Scientist: The target is a universal stress protein from Pseudomonadota, or possibly one domain of it: MYQHILVPLDGSATAERGLREAVRLAAEQKSKLHLLHVIEDFPTLMEMSSAVSFDSVMREVRGYGEDVLSKAKAAAAAAGVTAQTSLREVTRGRIASVVIDEARSSGCDLIVMGTHGRRGFSRLALGSDADLVVRQSPVPVLLVRDDPEQS

The starting minibinder is: MKFKLRAFAIRRDEDGNGLALFAFRNLDDGSYVVLAFAFDDDEAELVYEEEVDPESDEELKEILKEIWEELRKEYGPDLDEEEPFKYALN

This is the structural model for those sequences.
Amino acid sequence: MYQHILVPLDGSATAERGLREAVRLAAEQKSKLHLLHVIEDFPTLMEMSSAVSFDSVMREVRGYGEDVLSKAKAAAAAAGVTAQTSLREVTRGRIASVVIDEARSSGCDLIVMGTHGRRGFSRLALGSDADLVVRQSPVPVLLVRDDPEQS
Amino acid sequence: MKFKLRAFAIRRDEDGNGLALFAFRNLDDGSYVVLAFAFDDDEAELVYEEEVDPESDEELKEILKEIWEELRKEYGPDLDEEEPFKYALN
Repeated sequence: MYQHILVPLDGSATAERGLREAVRLAAEQKSKLHLLHVIEDFPTLMEMSSAVSFDSVMREVRGYGEDVLSKAKAAAAAAGVTAQTSLREVTRGRIASVVIDEARSSGCDLIVMGTHGRRGFSRLALGSDADLVVRQSPVPVLLVRDDPEQS
Repeated sequence: MKFKLRAFAIRRDEDGNGLALFAFRNLDDGSYVVLAFAFDDDEAELVYEEEVDPESDEELKEILKEIWEELRKEYGPDLDEEEPFKYALN
């Protein structure tokens, strides 16, 4: 029985498949969700262009992430599942490291992720960050595949 | 002139080489400005700046993928993934 399930989300159909399975599991087990979106950030001293500022670009990027999390929380609530959200930024290192650290710090006992379930493909269909999460996770990882909806 | 971010990708490999690409829609005329930056832990450099005028969201996606793959060959990141973009097209 899992009590606190981490669900990394990026707004893709793949991540939404993971969310749907996590919601279904949490509803049956009466567990909670922790919804995570990770933003890759880059050097803050960078000038963008005369037409667009770095601050305005990153504000839009954060807004995208907040929208992803808000929609996912609403979907969980519609199924009677309590969810909390976190928006994290990584400036050095990999998204996978942030996912793992969040699972530890928030006390999650399962990670649920969508995957690119292309038929006939090896582990190369996981993508590099998903592969790292699977390899390094301190808790079980449930990978959710969807054969008819290839990205 | 007002711009709205409609698509972006920011990725970095394990060596620290990164590429960031942003597609902004010009709200006055509907065209797009595409900016891309090659970066590492310390610096970023503008390596692409062009206006594009796709006829559909599908054409926009094709244009962005093409730019991404060409720039990735020169600057990195060396990542095995097909769809790095996030879209806010409605």

Colleague: Every structure and outcome here is a prediction, with no measurements behind it.

Scientist: Binder L5, on the first strand, rests against target E60, and binder K86, in a loop, against target D10 and Y64. Does L5→A with K86→R improve predicted binding, or is it a liability?

Colleague: It's a predicted liability. A5 still touches E60, while R86 adds a salt bridge to D10 and a hydrogen bond to its backbone. Those look useful, so the smaller side chain at position 5 may be the cost, though this mutant alone can't tell us.

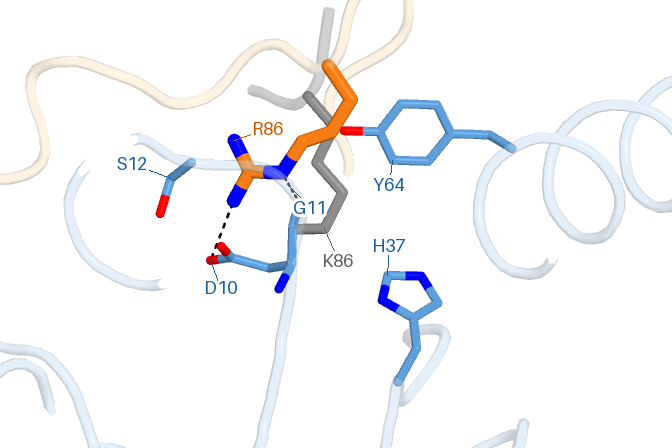
Binder K86→R near target D10, S12 and Y64, with the old side chain gray, the new one orange and target residues blue. These views use one predicted model apiece and draw its polar contacts as dashes; only those that persist from model to model count as bonds in the text.

Scientist: Binder L35, on the third strand, grazes target S49. Does L35→I, together with L5→M beside target E60, leave binding unchanged?

Colleague: Yes, it's predicted to be about the same, so the parent sequence stays. M5 reaches target V61 as well as E60, and I35 brushes target V52, while binder D41 loses its salt bridge to target R92. Both swaps keep a similarly sized hydrophobic side chain, which may explain the tolerance.

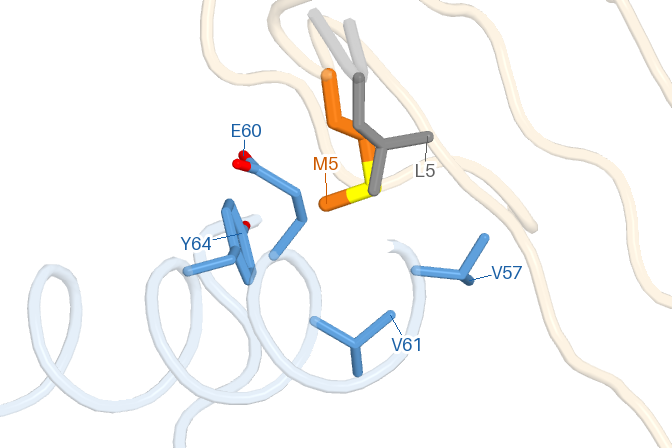
Binder L5→M beside target E60 and V61.

Scientist: I only have budget for mutants that improve binding. Does L5→Y with I10→T and E43→Y qualify? Binder L5 meets target E60, I10 on the same strand meets target E40 and F42, and E43 on the fourth strand skims target P43.

Colleague: It doesn't; predicted binding falls sharply. No reliable bound arrangement emerges. Tyrosine might crowd position 5, or threonine might weaken the nonpolar contact at 10, but the mutations can't be separated.

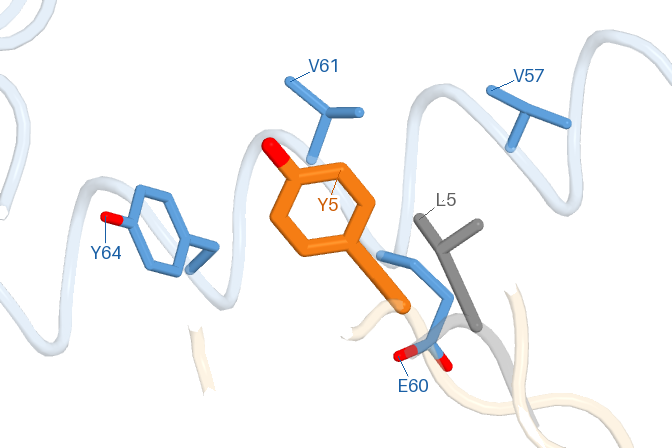
Binder L5→Y near target V57, E60 and V61.

Scientist: Binder R11, on the first strand, hardly reaches target E40, and K86 lies against target D10 and Y64. True or false: R11→A with K86→L makes a weaker binder.

Colleague: True, it's predicted to be weaker. A11 stays marginal and L86 keeps both neighbours. Binder R12 gains a salt bridge to target E40, but binder K4 loses its own to target E60. Removing positive charge near acidic residues could hurt at either site.

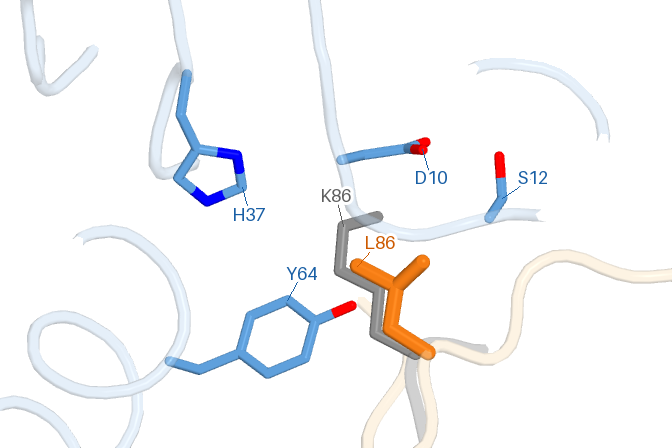
Binder K86→L beside target D10 and Y64.

Scientist: What's the binding outcome of L5→M, E14→Y and E49→N together? Binder L5 touches target E60, E14 sits in a loop without a steady partner, and E49 on the fourth strand grazes target S49.

Colleague: A predicted reduction. M5 again reaches target V61, Y14 meets target S128 and hydrogen-bonds through its backbone to target R94, and N49 has no lasting contact. The binder shifts, trading salt bridges to target E60 and R92 for ones to E40 and D10. Since M5 is tolerated in the earlier mutant, I suspect the other mutations.

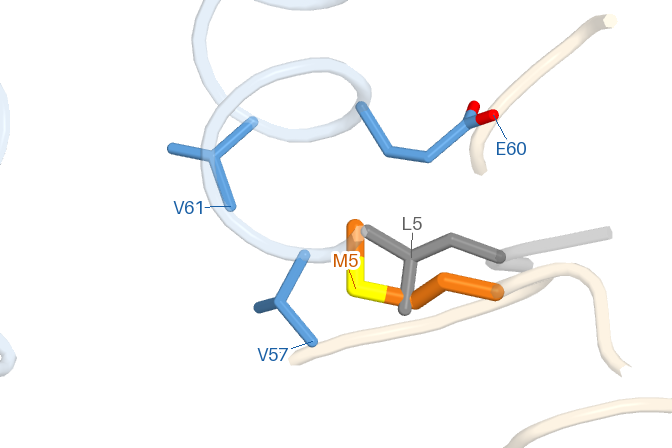
Binder L5→M near target V57, E60 and V61.

Scientist: Take K86→R alone, where the binder's lysine lies against target D10 and Y64. Is it an improvement or a liability?

Colleague: It improves predicted binding, and R86 enters the parent sequence. The binder repositions, and the arginine touches target D10, S12 and Y64, with a salt bridge to D10 and a hydrogen bond to its backbone. Its broad, charged tip probably suits a loop offering both carboxylate and backbone oxygens. This also points to L5→A as the cost in the first mutant.

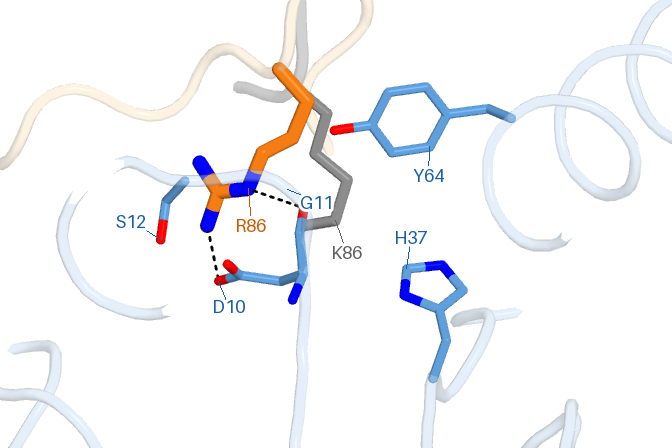
Binder K86→R beside target D10, G11, S12 and Y64.

Scientist: Binder E83, in a loop, has no steady target contact. Does E83→D leave binding unchanged?

Colleague: No, predicted binding goes down. D83 finds no partner either. Elsewhere, binder L5 loses a backbone hydrogen bond to target E60, and binder L35 loses target V52. The local contacts don't explain why shortening this side chain matters.

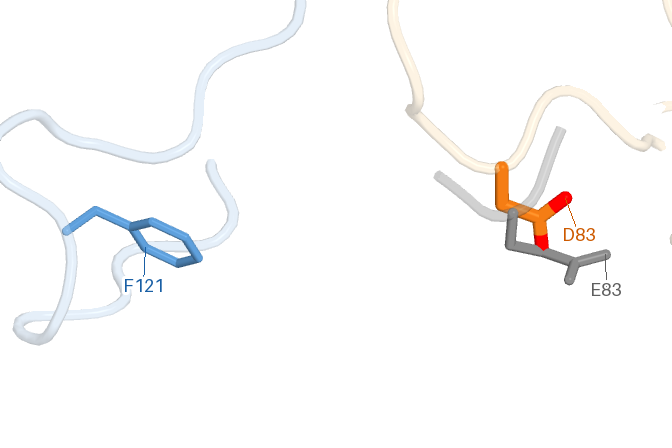
Binder E83→D with target F121.

Scientist: In the parent sequence, binder L35 now leans on target V52. Does L35→E qualify for my budget?

Colleague: It doesn't; binding is predicted to drop. E35 touches target S49 instead, the binder moves, and binder L5 loses target V61. A charged carboxylate is probably a poor replacement for leucine against valine's nonpolar surface.

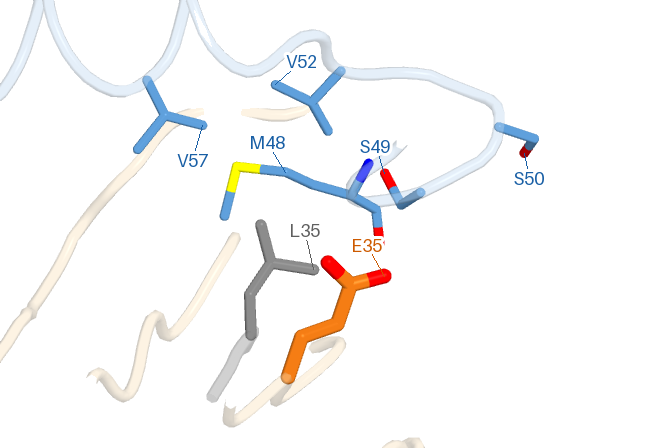
Binder L35→E near target S49 and V52.

Scientist: Binder F24, on the second strand, contacts target V52, V57 and E60. True or false: F24→Y weakens binding.

Colleague: True, it weakens in the prediction. Y24 keeps both valines but loses E60, and the salt bridge from binder K4 to E60 goes too. The added hydroxyl may need more room than this spot offers.

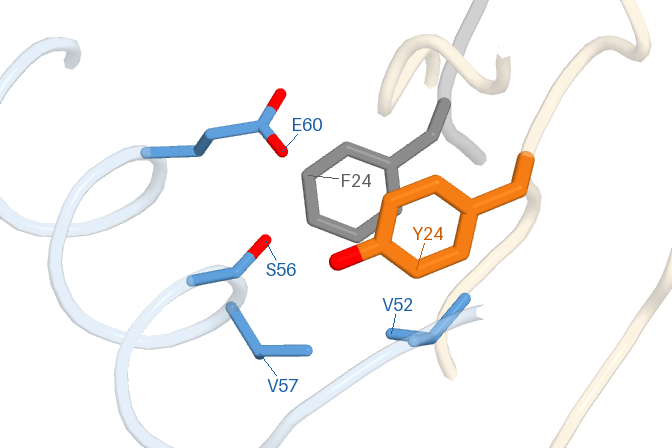
Binder F24→Y beside target V52, V57 and E60.

Scientist: What's the outcome of L35→E, A44→G and E83→D? Binder L35 touches target V52, A44 on the fourth strand touches target F42 and T44, and E83 has no regular partner.

Colleague: A reduction in predicted binding. E35 hydrogen-bonds to target S49 and the backbone of S50, while G44 and D83 make no steady contact. L35→E and E83→D are each unfavorable alone, and the new hydrogen bonds apparently don't compensate. Glycine's share is unclear.

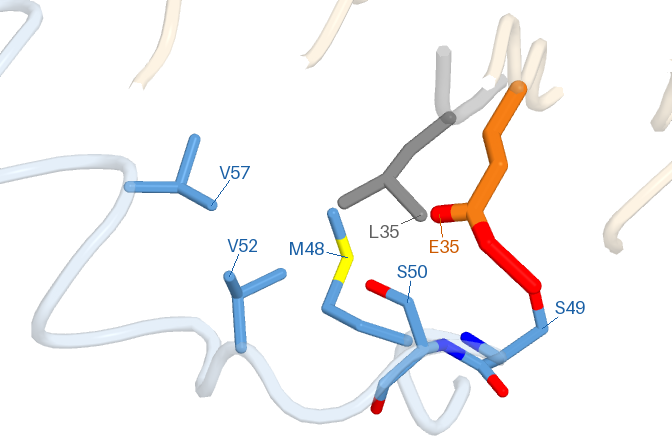
Binder L35→E beside target S49, S50 and V52.

Scientist: Binder L5 now nestles against target E60 and V61, with a backbone hydrogen bond to E60. Does L5→E help, or is it a liability?

Colleague: It's a severe predicted liability, leaving no trustworthy model of the complex. Glutamate would put negative charge beside E60 and remove a hydrophobic partner for V61, which plausibly explains it.

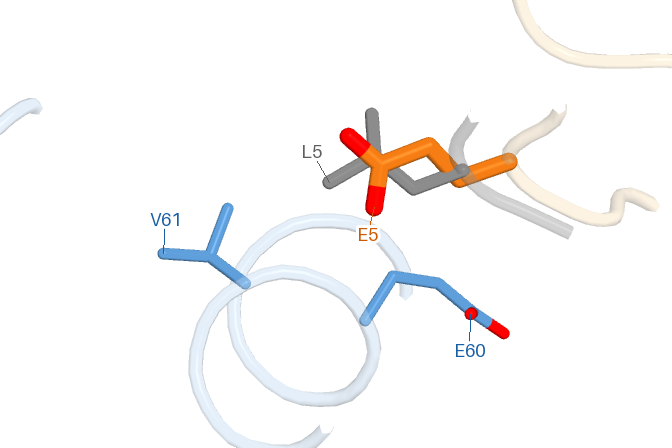
Binder L5→E near target E60 and V61.

Scientist: Does F24→A with E43→D and P84→V leave binding unchanged? Binder F24 touches target V52, V57 and E60, E43 skims target P43, and P84, in a loop, has no steady contact.

Colleague: No, predicted binding goes up, and all three join the parent sequence. A24 only brushes V52, D43 stays marginal, and V84 has no stable partner. But the binder resettles: its F8 meets target V61, and its I10 and F22 reach target M58. Less bulk at 24 may allow this, consistent with the tyrosine result, though no single mutation can take the credit.

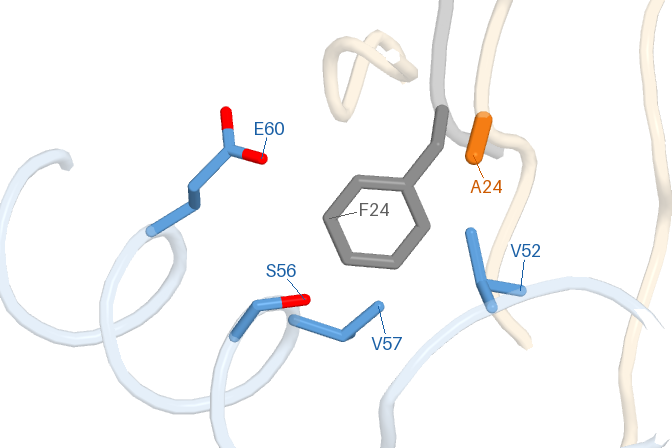
Binder F24→A near target V52, V57 and E60.

Scientist: On the binder's third strand, L35 touches target S49 and V52, and F37 touches target F42, M46 and F54. Binder D40, in a loop, grazes target P43. Does L35→E with F37→Y and D40→N earn a place in my budget?

Colleague: It doesn't; predicted binding plunges. E35, Y37 and N40 form hydrogen bonds with target A51, S49 and T44 respectively. The binder shifts, Y37 moves onto target L45 and M48, and the hydrogen bond and salt bridge to target E60 disappear. Polar groups may be pulling this face away from its hydrophobic partners.

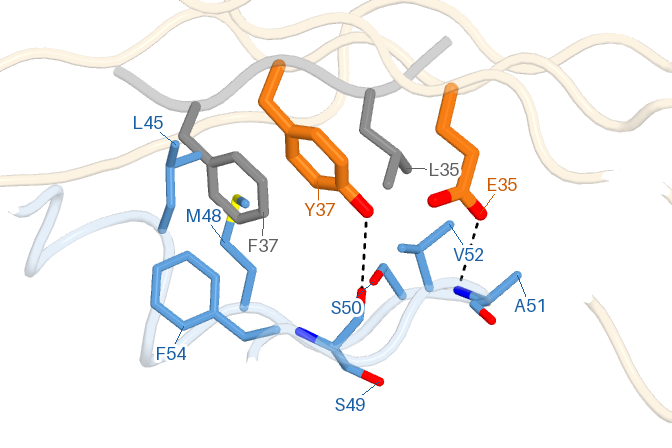
Binder F37→Y and L35→E among target L45, M48, S49, A51 and V52.

Scientist: Binder L5 contacts target V57, E60 and V61, E45 on the fourth strand brushes target M46, and D80 in a loop forms a salt bridge with target R118. True or false: L5→H with E45→Q and D80→E makes a weaker binder.

Colleague: True, it's predicted to be far weaker, with no dependable placement on the target. A polar ring at 5 is a plausible cause, given that position's apparent preference for leucine or methionine, but the other mutations may contribute.

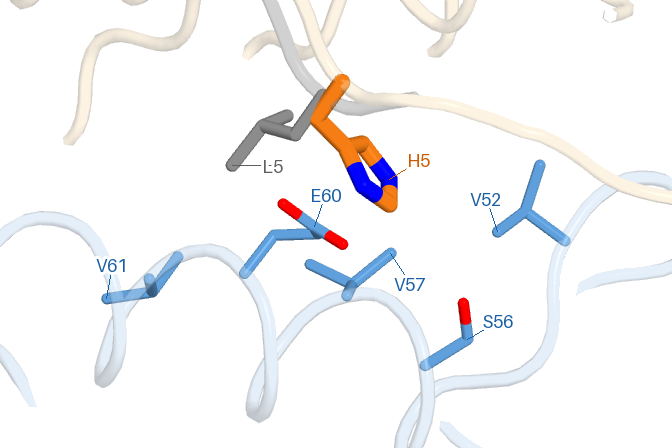
Binder L5→H near target V57, E60 and V61.

Scientist: What's the binding outcome of D13→Y with F37→I? Binder D13, on the first strand, just reaches target R94, and F37 lies against target F42, M46 and F54.

Colleague: A predicted improvement, and both enter the parent sequence. Y13 has no steady contact, and I37 keeps only F42. The gains are elsewhere: binder E14 meets target S128, binder E82 meets target H116, and the backbone of binder D41 hydrogen-bonds to target R92. A smaller hydrophobic residue at 37 might let those loops settle, but either mutation could be responsible.

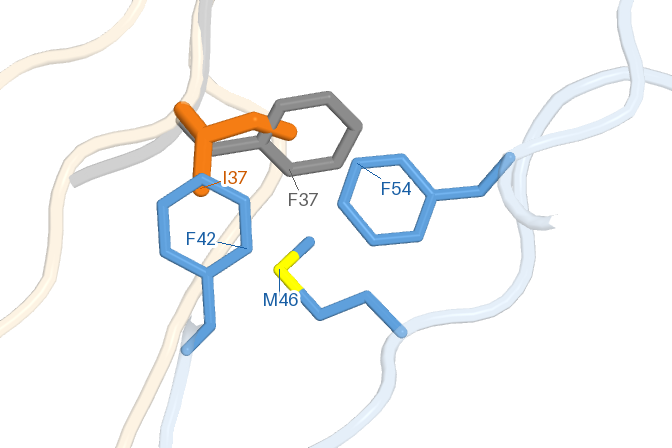
Binder F37→I near target F42, M46 and F54.

Scientist: Binder D41, in a loop, has that backbone bond to target R92, and A44 rests on target F42. Is D41→S with A44→D an improvement or a liability?

Colleague: A large predicted liability. S41 merely grazes target G93, while D44 hydrogen-bonds to target T44. The binder moves, and its K4 and L5 lose their polar links to target E60. Replacing a small nonpolar contact with a charge may favor a poorer fit, though losing D41 could matter too.

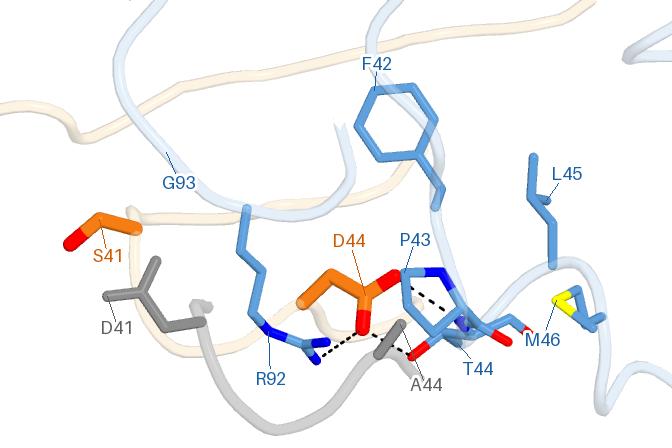
Binder A44→D and D41→S near target F42, T44, R92 and G93.

Scientist: Binder E49 has only glancing contact with target S49. Does E49→Y leave binding unchanged?

Colleague: No, predicted binding drops steeply, and no convincing complex forms. So faint a starting contact doesn't explain that.

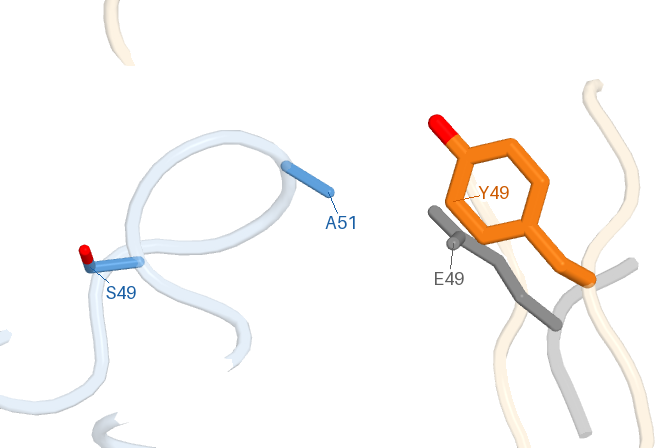
Binder E49→Y near target S49 and A51.

Scientist: Which design comes out best overall?

Colleague: The one carrying D13→Y, F24→A, F37→I, E43→D, P84→V and K86→R. It's predicted to bind far better than the start, with a confidently modelled interface: MKFKLRAFAIRRYEDGNGLALFAARNLDDGSYVVLAIAFDDDDAELVYEEEVDPESDEELKEILKEIWEELRKEYGPDLDEEEVFRYALN

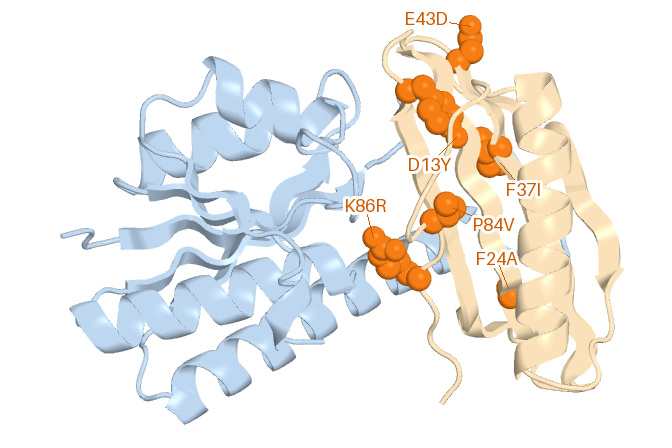
The final complex, with the target pale blue, the binder pale orange and side chains that differ from the start as orange spheres.

Scientist: So what does this target want from a binder?

Colleague: The predictions favor a hydrophobic sheet with polar contacts around it. Binder L5 and F8 meet the target helix at E60, V61 and Y64, while binder F22 touches target F42, F54, V57, M58 and V61. Binder I37, F39 and A44 gather around target F42, and binder F3, V33 and L35 cover target V52. Position 5 suits leucine or perhaps methionine, and 35 leucine or perhaps isoleucine. Smaller residues at 24 and 37 do well, though only tested alongside other mutations.

Around the edge, the clearest preference is arginine at binder 86, facing target D10. Binder K4 pairs with target E60, binder D42 with target R92, and binder D80 and E82 with target R118. Binder E83 ends up hydrogen-bonded to target A13 and T14.

The predictions argue against alanine or glutamate at binder 5, glutamate at 35, tyrosine at 24 or 49, and aspartate at 83. They also disfavor mutants that gain hydrogen bonds around target T44 to A51 while loosening the hold on the E60 helix.